# An antibody on the loops of a peptidase domain

The surface our antibody covers is a patch of loops and strands, where charged side chains mingle with greasy ones. It belongs to a peptidase S24/S26A/S26B/S26C domain-containing protein. Every structure and outcome you will meet is computed rather than measured.

Here is the target: MARGDRVLGWFPVRRVRVRGPSMAPTLADGDVVVVRRSRMPAAGDVVLVRWTSRPGQLSVKRAVRPVDGGWFVLGDNEFGSTDSRELGPAEVLGVVPWRLWPRPRRLPARTPR

And here is the starting antibody Fv: VH: QVQLQHSGGGLEQPGGSLRISCAASGFTSSYYSDSWVRQAPGKGLQWVSTISVYLGSTHYADSVRGRFTVSRDTSKNMVYLQMNSLRVEDTALYYCVKLRGGRSFWGQGTLVTVSS VL: DIQMTQSPATLSVSPGETVTLSCRASQSVGNVLAWYRHKAGQAPMILVSGNNNLASGAPARFSGSGYGTEFTLTITSLQSEDFAVYYCLQVVGGTYTFGQGTKVEVK

The predicted pose of the binder on its target:
Amino acid sequence: MARGDRVLGWFPVRRVRVRGPSMAPTLADGDVVVVRRSRMPAAGDVVLVRWTSRPGQLSVKRAVRPVDGGWFVLGDNEFGSTDSRELGPAEVLGVVPWRLWPRPRRLPARTPR
Amino acid sequence: QVQLQHSGGGLEQPGGSLRISCAASGFTSSYYSDSWVRQAPGKGLQWVSTISVYLGSTHYADSVRGRFTVSRDTSKNMVYLQMNSLRVEDTALYYCVKLRGGRSFWGQGTLVTVSS
Amino acid sequence: DIQMTQSPATLSVSPGETVTLSCRASQSVGNVLAWYRHKAGQAPMILVSGNNNLASGAPARFSGSGYGTEFTLTITSLQSEDFAVYYCLQVVGGTYTFGQGTKVEVK
């Protein structure tokens, strides 16, 4: 689960620090990512979301499919993700195309083969 | 009410093959990963293999990679573990496990014994 | 595979005590570690995901700590259901490794 110190607002691109294990092995706690503001992700994108059921909590997850009220999102961590399976729909705030720290790495969309 | 029913265990000789399976019922979502975990006599838990929840990729412990194959048939709600080139150290109680967020659902296990 | 070493192997304690269990990884796992309780005759139960996120349905008396290679699970005010075997589990790099377990038993 990621906790940004700031909500994206109108800024087109922001840095966000990942909190929690839910995106392992793709992202680890403490990774710094780039978030590009967008309400329209593609399936398989890494996204920053706000939970409809828990306003004020932000998370980094993988977008699966649109649903009524937002997107159904999942963490990559098979054992350590609280996500749409428990919290329901999430509002997508932006797409996460890059990890910047500890080393820069692209985060491409991934979907089932 | 969710249930995981095991079948297919038994006794094999080293070098032999065995397929074990797990039938799922009562699960209302398709968003579960499927794992096999085993416990040898007098030992702790050992992860064996996983089919990931969304991407469907398969992963194996080093001790079984190349010998075991995990698969699932969603139309029959079945999970399988094909075990080839069996070794004495594969002797264990094998559990199928479905994972969803912060919850895990475990079968009762099926015993696989490998001895000459 | 990353090796996970738990200590102690066995811990004898009384109800109501606070206990701390240790888990060491052979190489850094960052914060990607889970703790499970396995009580005889029951399915294992996840307690903590990541280094300190209490799992849904897990009692608040459980807390995790650590990063990298050293991790602990703390149980405050140990209850009767807490006499069980505890496992740490790493989930880095597409492989998963349990520690060998710590048995917590009544003194």
């Amino acid at each position: 689960m990621a906790r940004g110190d700031r909500v994206l607002g109108w800024f087109p691109v922001r840095r966000v620090r990942v909190r929690g294990p839910s995106m392992a092995p793709t992202l680890a706690d403490g990774d710094v990512v780039v978030v590009r503001r967008s309400r329209m992700p593609a399936a398989g994108d890494v996204v920053l979301v706000r939970w409809t059921s828990r306003p004020g909590q932000l998370s980094v997850k993988r977008a699966v499919r649109p649903v009524d009220g937002g997107w159904f999102v999942l963490g990559d961590n098979e054992f350590g993700s609280t996500d749409s399976r428990e919290l329901g729909p999430a509002e997508v705030l932006g797409v996460v195309p890059w990890r910047l720290w500890p080393r820069p790495r692209r985060l491409p969309a991934r979907t089932p083969r | 009410q969710v249930q995981l029913q095991h079948s297919g265990g038994g006794l094999e000789q080293p070098g032999g093959s065995l397929r074990i399976s797990c039938a799922a019922s009562g699960f209302t979502s398709s968003y579960y990963s499927d794992s096999w975990v085993r416990q040898a006599p007098g030992k702790g838990l050992q992860w064996v293999s996983t089919i990931s929840v969304y991407l469907g990729s398969t992963h194996y412990a080093d001790s079984v990679r190349g010998r075991f194959t995990v698969s699932r048939d969603t139309s029959k709600n079945m999970v399988y573990l094909q075990m080839n080139s069996l070794r004495v150290e594969d002797t264990a109680l094998y559990y199928c496990v479905k994972l969803r967020g912060g919850r895990s659902f475990w079968g009762q296990g099926t015993l696989v014994t490998v001895s000459s | 595979d990353i090796q996970m070493t738990q200590s102690p192997a066995t811990l004898s304690v009384s109800p109501g005590e606070t206990v701390t269990l240790s888990c060491r990884a052979s190489q850094s796992v960052g914060n990607v570690l889970a703790w499970y309780r396995h009580k005889a005759g029951q399915a294992p139960m996840i307690l903590v995901s990541g280094n300190n996120n209490l799992a849904s349905g897990a009692p608040a008396r459980f807390s995790g700590s650590g990063y990298g290679t050293e991790f602990t699970l703390t149980i405050t005010s140990l209850q009767s259901e807490d006499f069980a075997v505890y496992y740490c589990l790493q989930v880095v790099g597409g492989t998963y490794t349990f520690g060998q377990g710590t048995k917590v038993e009544v003194k």

Numbering runs sequentially along each chain. Antibody residues are marked heavy or light, and all others are the target's. At the outset, both chains gather around the target's E78 and F79, while heavy loops reach toward R65, R85 and T111.

## Step 1: Heavy position 100

We begin with R to V at heavy position 100, in CDR-H3. This is predicted to destabilize the complex severely. The arginine lies against R85 and hydrogen-bonds to its backbone. Valine's side chain cannot make that bond, but the variant has no reliable pose, so the cause stays uncertain.

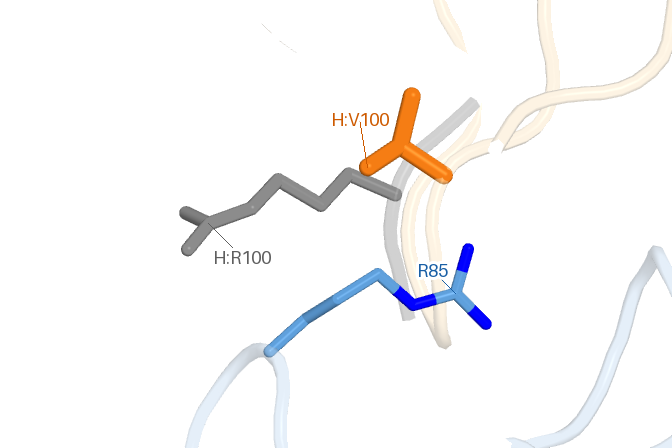
R to V at heavy position 100 beside R85, with the old side chain gray, the new one orange and target residues blue. Each close-up shows one of several predicted models, with close polar atoms joined by dashes; the description keeps to bonds found in a majority of the models.

## Step 2: Heavy position 100

Next comes R to D at heavy position 100. The calculation strongly disfavors it. You might expect an acid to suit R85, yet again no trustworthy pose emerges to interpret. We keep the starting design.

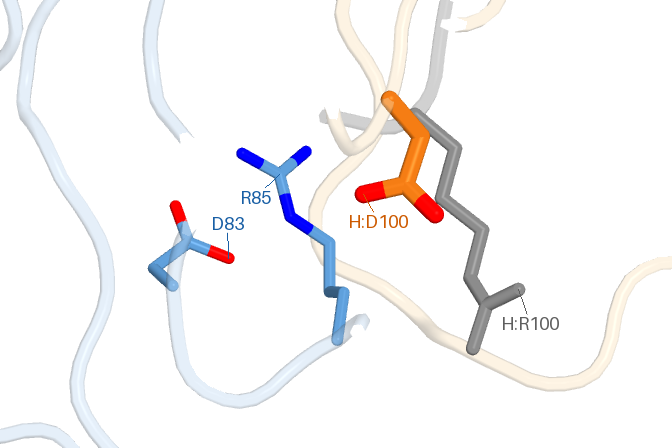
R to D at heavy position 100, laid onto the earlier pose near D83 and R85.

## Step 3: Light positions 32, 51 and 91

Three light substitutions arrive together: V to A at position 32, N to D at position 51, and V to T at position 91. The result is a better predicted binder.

Light T91, in CDR-L3, keeps valine's contact with F79 and adds a backbone hydrogen bond to N77. Light A32 rests on P21, where valine only grazed N77. Light position 51 makes no consistent contact either way, and heavy S57 gains a hydrogen bond to R110. We cannot credit any one substitution, and all three go forward.

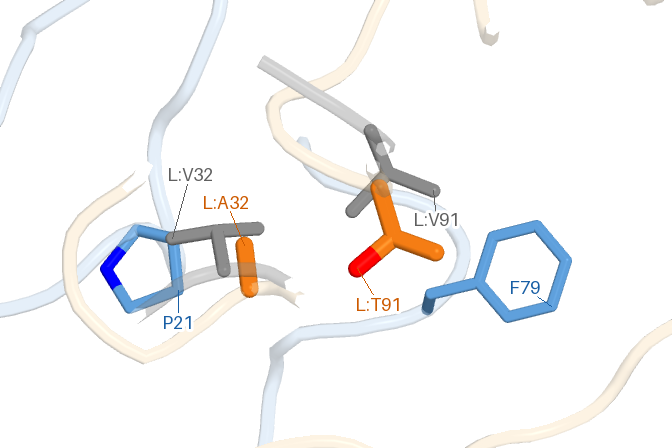
V to T at light position 91 and V to A at light position 32 near P21 and F79, with the old binder laid onto the new pose.

## Step 4: Heavy position 55

In CDR-H2, L to F at heavy position 55 is predicted to impair binding relative to the best design so far. Both side chains touch R62, R110 and T111, so the ring finds no new partner. Meanwhile heavy Y54 loses R62 and light L89 loses F79. Perhaps the extra bulk unsettles the fit, despite a new salt bridge from heavy R100 to E86.

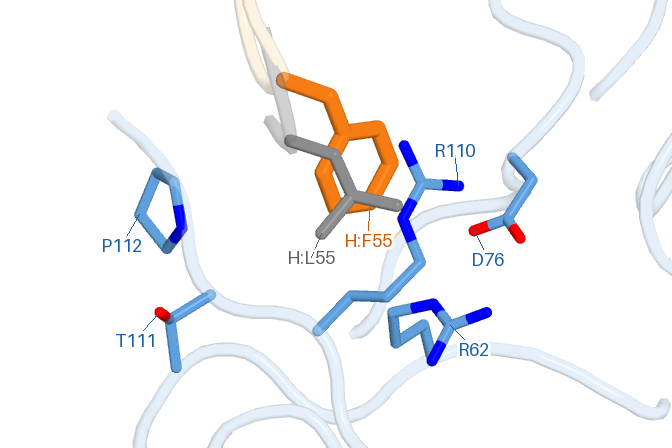
L to F at heavy position 55, with R62, D76, R110, T111 and P112.

## Step 5: Heavy position 31

Now take Y to R at heavy position 31, in CDR-H1. It is predicted to diminish binding. Tyrosine hydrogen-bonds to R65 and nestles against F72, L74 and R85, whereas arginine merely brushes R85. This patch probably prefers a ring with a polar tip to another positive charge.

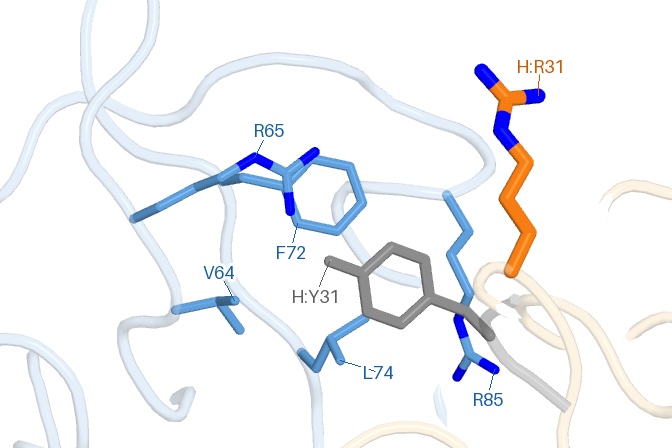
Y to R at heavy position 31, among V64, R65, F72, L74 and R85.

## Step 6: Heavy position 101

With G to D at heavy position 101, predicted binding is essentially unchanged. Glycine skims the loop around F79 and S81. Aspartate hydrogen-bonds to T82 but also sits near the negative E86, so gain and cost may cancel. Glycine stays.

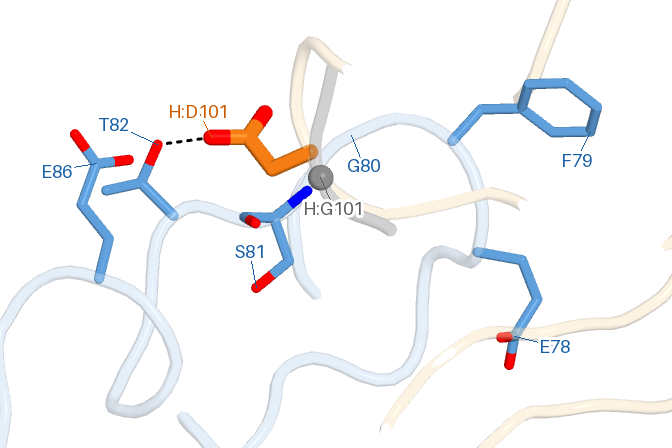
G to D at heavy position 101, near E78, F79, T82 and E86.

## Step 7: Heavy position 54

Here we try Y to R at heavy position 54, and get a far poorer predicted binder. The tyrosine spans R62, V64, L74, T111 and P112. A positive charge beside R62 may be unwelcome, though without a dependable pose that remains a guess.

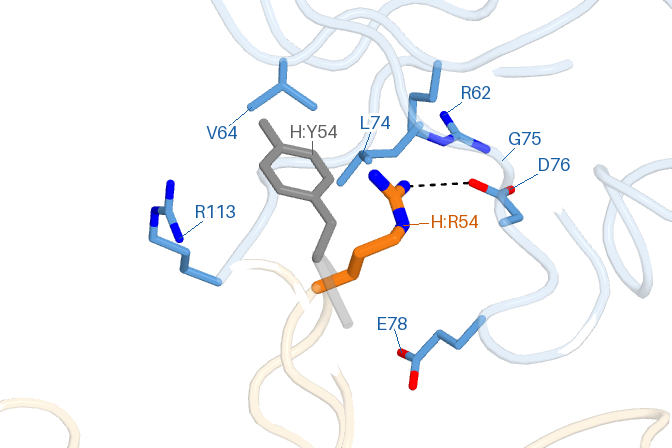
Y to R at heavy position 54, with R62, V64, L74 and E78.

## Step 8: Heavy position 100

We return to R to V at heavy position 100, now alongside the light substitutions from step 3. It is predicted to stabilize the complex greatly.

Valine gives up the hydrogen bond but still leans on R85. Nearby, heavy Y31 reaches V64, heavy T50 meets E78, and heavy V53 shifts its packing from E78 to L74. A compact, neutral side chain may let these loops settle. Since step 1 goes the other way, the benefit apparently depends on the altered light chain. This becomes the best design so far.

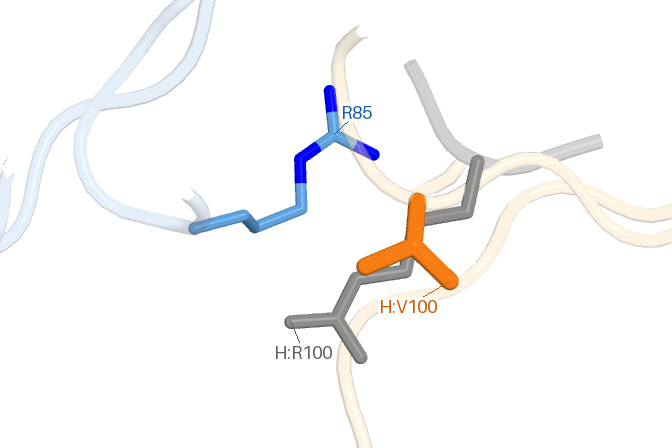
R to V at heavy position 100, next to R85.

## Step 9: Light position 94

In CDR-L3, G to T at light position 94 leaves the calculation about indifferent. Either residue only grazes P25, so the added side chain seems to find little to do. We retain glycine.

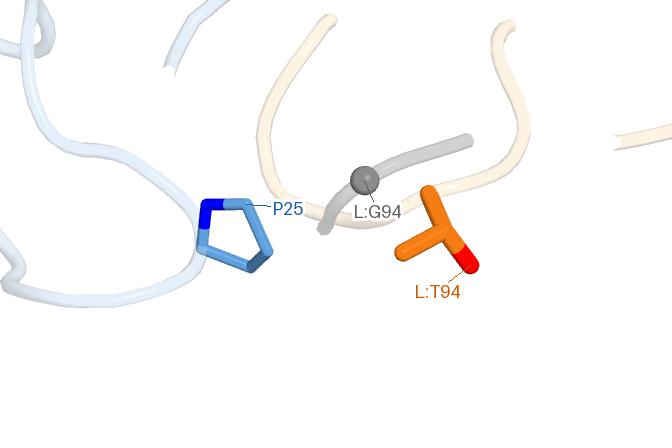
G to T at light position 94, beside P25.

## Step 10: Light position 92

Close by, V to Y at light position 92 is predicted to improve binding. Valine lightly touches A24 and P25, and tyrosine extends that faint contact to A28. The ring may cover this small nonpolar patch better, but such glancing contacts hardly explain the gain. We carry tyrosine forward.

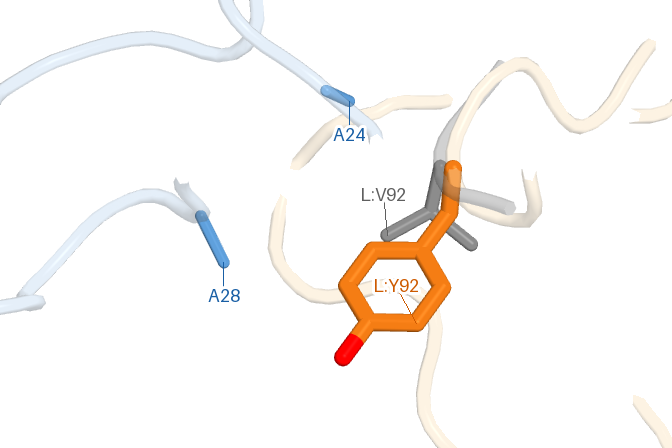
V to Y at light position 92, near A24 and A28.

## Step 11: Light position 89

What about L to N at light position 89? It is predicted to diminish binding sharply. Leucine presses against F79, while asparagine scarcely reaches it. Heavy W47 also loses F79, and heavy G102 loses its backbone hydrogen bond to E86. A polar amide is probably a poor lining for the pocket around that ring.

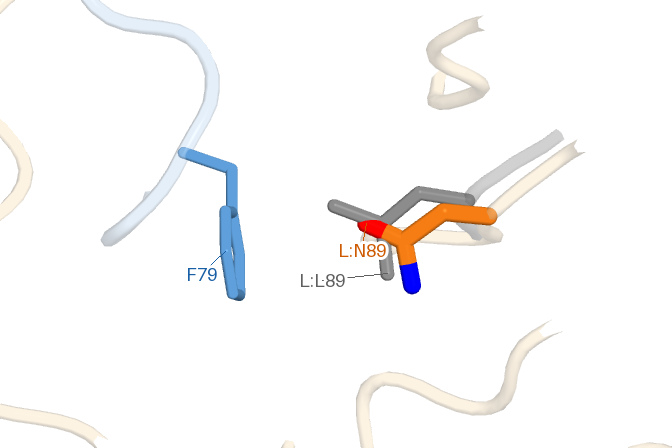
L to N at light position 89, beside F79.

## Step 12: Light position 94

Now consider G to V at light position 94, which the calculation disfavors. Valine makes firmer contact with P25 than glycine does, so the contacts do not explain the loss. Nor is branching an obvious culprit, since the similarly shaped threonine is tolerated in step 9.

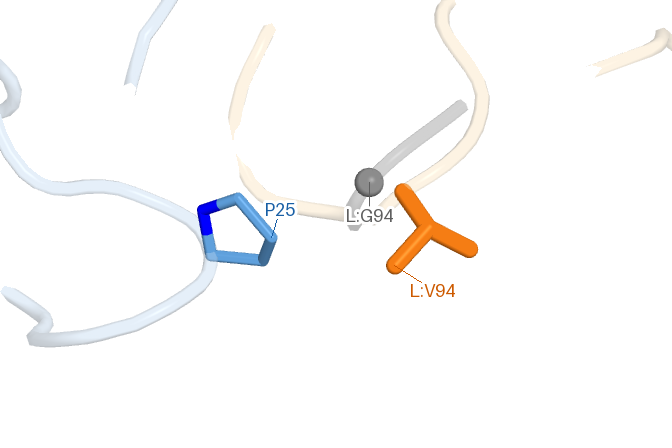
G to V at light position 94, against P25.

## Step 13: Heavy position 54

With Y to S at heavy position 54, predicted binding holds about level. Serine abandons R62, V64, T111 and P112. Instead it touches L74 and hydrogen-bonds to D76 and, through a backbone bond, to E78. Heavy S52 and V53 gain hydrogen bonds too. Polar contacts apparently compensate for the ring, suggesting that step 7 reflects arginine's arrival more than tyrosine's departure. We keep tyrosine.

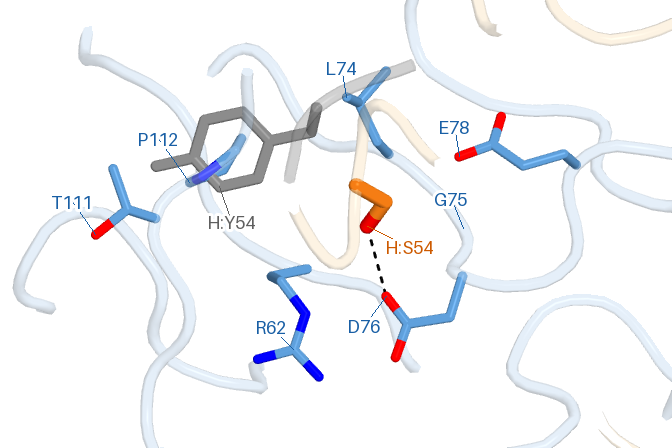
Y to S at heavy position 54, with R62, L74, D76, E78, T111 and P112.

## Step 14: Heavy position 52

Next, S to K at heavy position 52 gives a poorer predicted binder. Both residues touch E78, but lysine forms no salt bridge there, bonding instead to the backbone of D76. Light Y96 also loses its packing against E78. The long, charged side chain may crowd this spot without earning its keep.

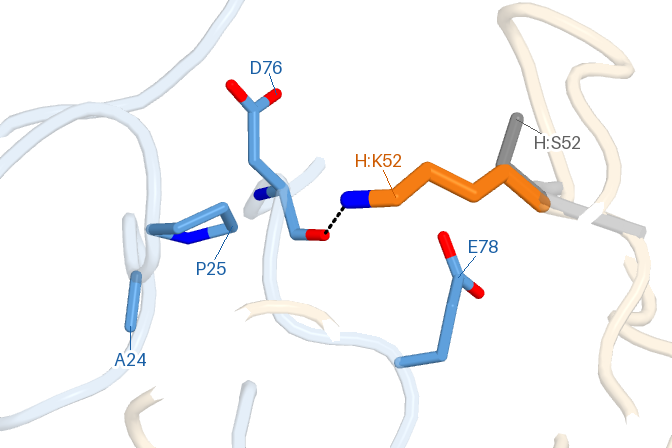
S to K at heavy position 52, near A24, P25, D76 and E78.

## Step 15: Light position 91

We turn to T to K at light position 91. It is predicted to impair binding severely. By now threonine bonds to N77 through both backbone and side chain. Lysine keeps the backbone bond and the F79 contact, and reaches G80, but loses the side-chain bond. Light Y96 again slips off E78. A long cation likely fits badly where a short side chain sits snugly.

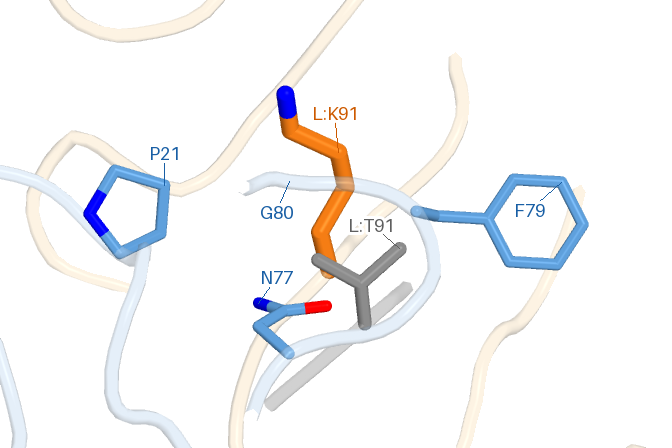
T to K at light position 91, among P21, N77, F79 and G80.

## What this target wants

The best design overall comes from step 10 and carries heavy V100 with light A32, D51, T91 and Y92. It is a far better predicted binder than the start, with a confidently modelled interface.

Here is its sequence: VH: QVQLQHSGGGLEQPGGSLRISCAASGFTSSYYSDSWVRQAPGKGLQWVSTISVYLGSTHYADSVRGRFTVSRDTSKNMVYLQMNSLRVEDTALYYCVKLVGGRSFWGQGTLVTVSS VL: DIQMTQSPATLSVSPGETVTLSCRASQSVGNALAWYRHKAGQAPMILVSGDNNLASGAPARFSGSGYGTEFTLTITSLQSEDFAVYYCLQTYGGTYTFGQGTKVEVK

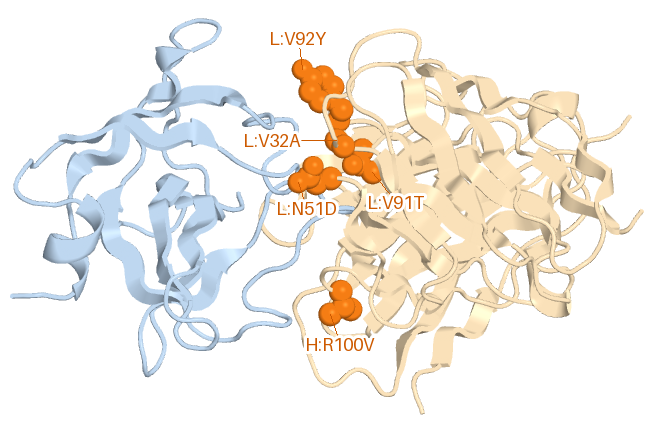
The final complex, with the target pale blue, the antibody pale orange and side chains that differ from the start as orange spheres.

The predictions favor a largely hydrophobic pocket for F79, lined by light L89 and Y96 and heavy W47 and L99. Beside it, they favor short side chains: threonine at light 91, bonding to N77, and serine at heavy 52, against E78.

Further out, they favor tyrosine at heavy 31 for R65 and F72, leucine at heavy 55, and tyrosine at light 92. Heavy 54 accepts tyrosine or serine. Valine at heavy 100 suits R85, but only with the altered light chain, so a substitution can deserve another look once its surroundings change.

The predictions argue against long positive side chains at heavy 31, 52 and 54 and light 91, and against asparagine at light 89. They also discourage phenylalanine at heavy 55 and valine at light 94, where extra bulk brings no computed benefit.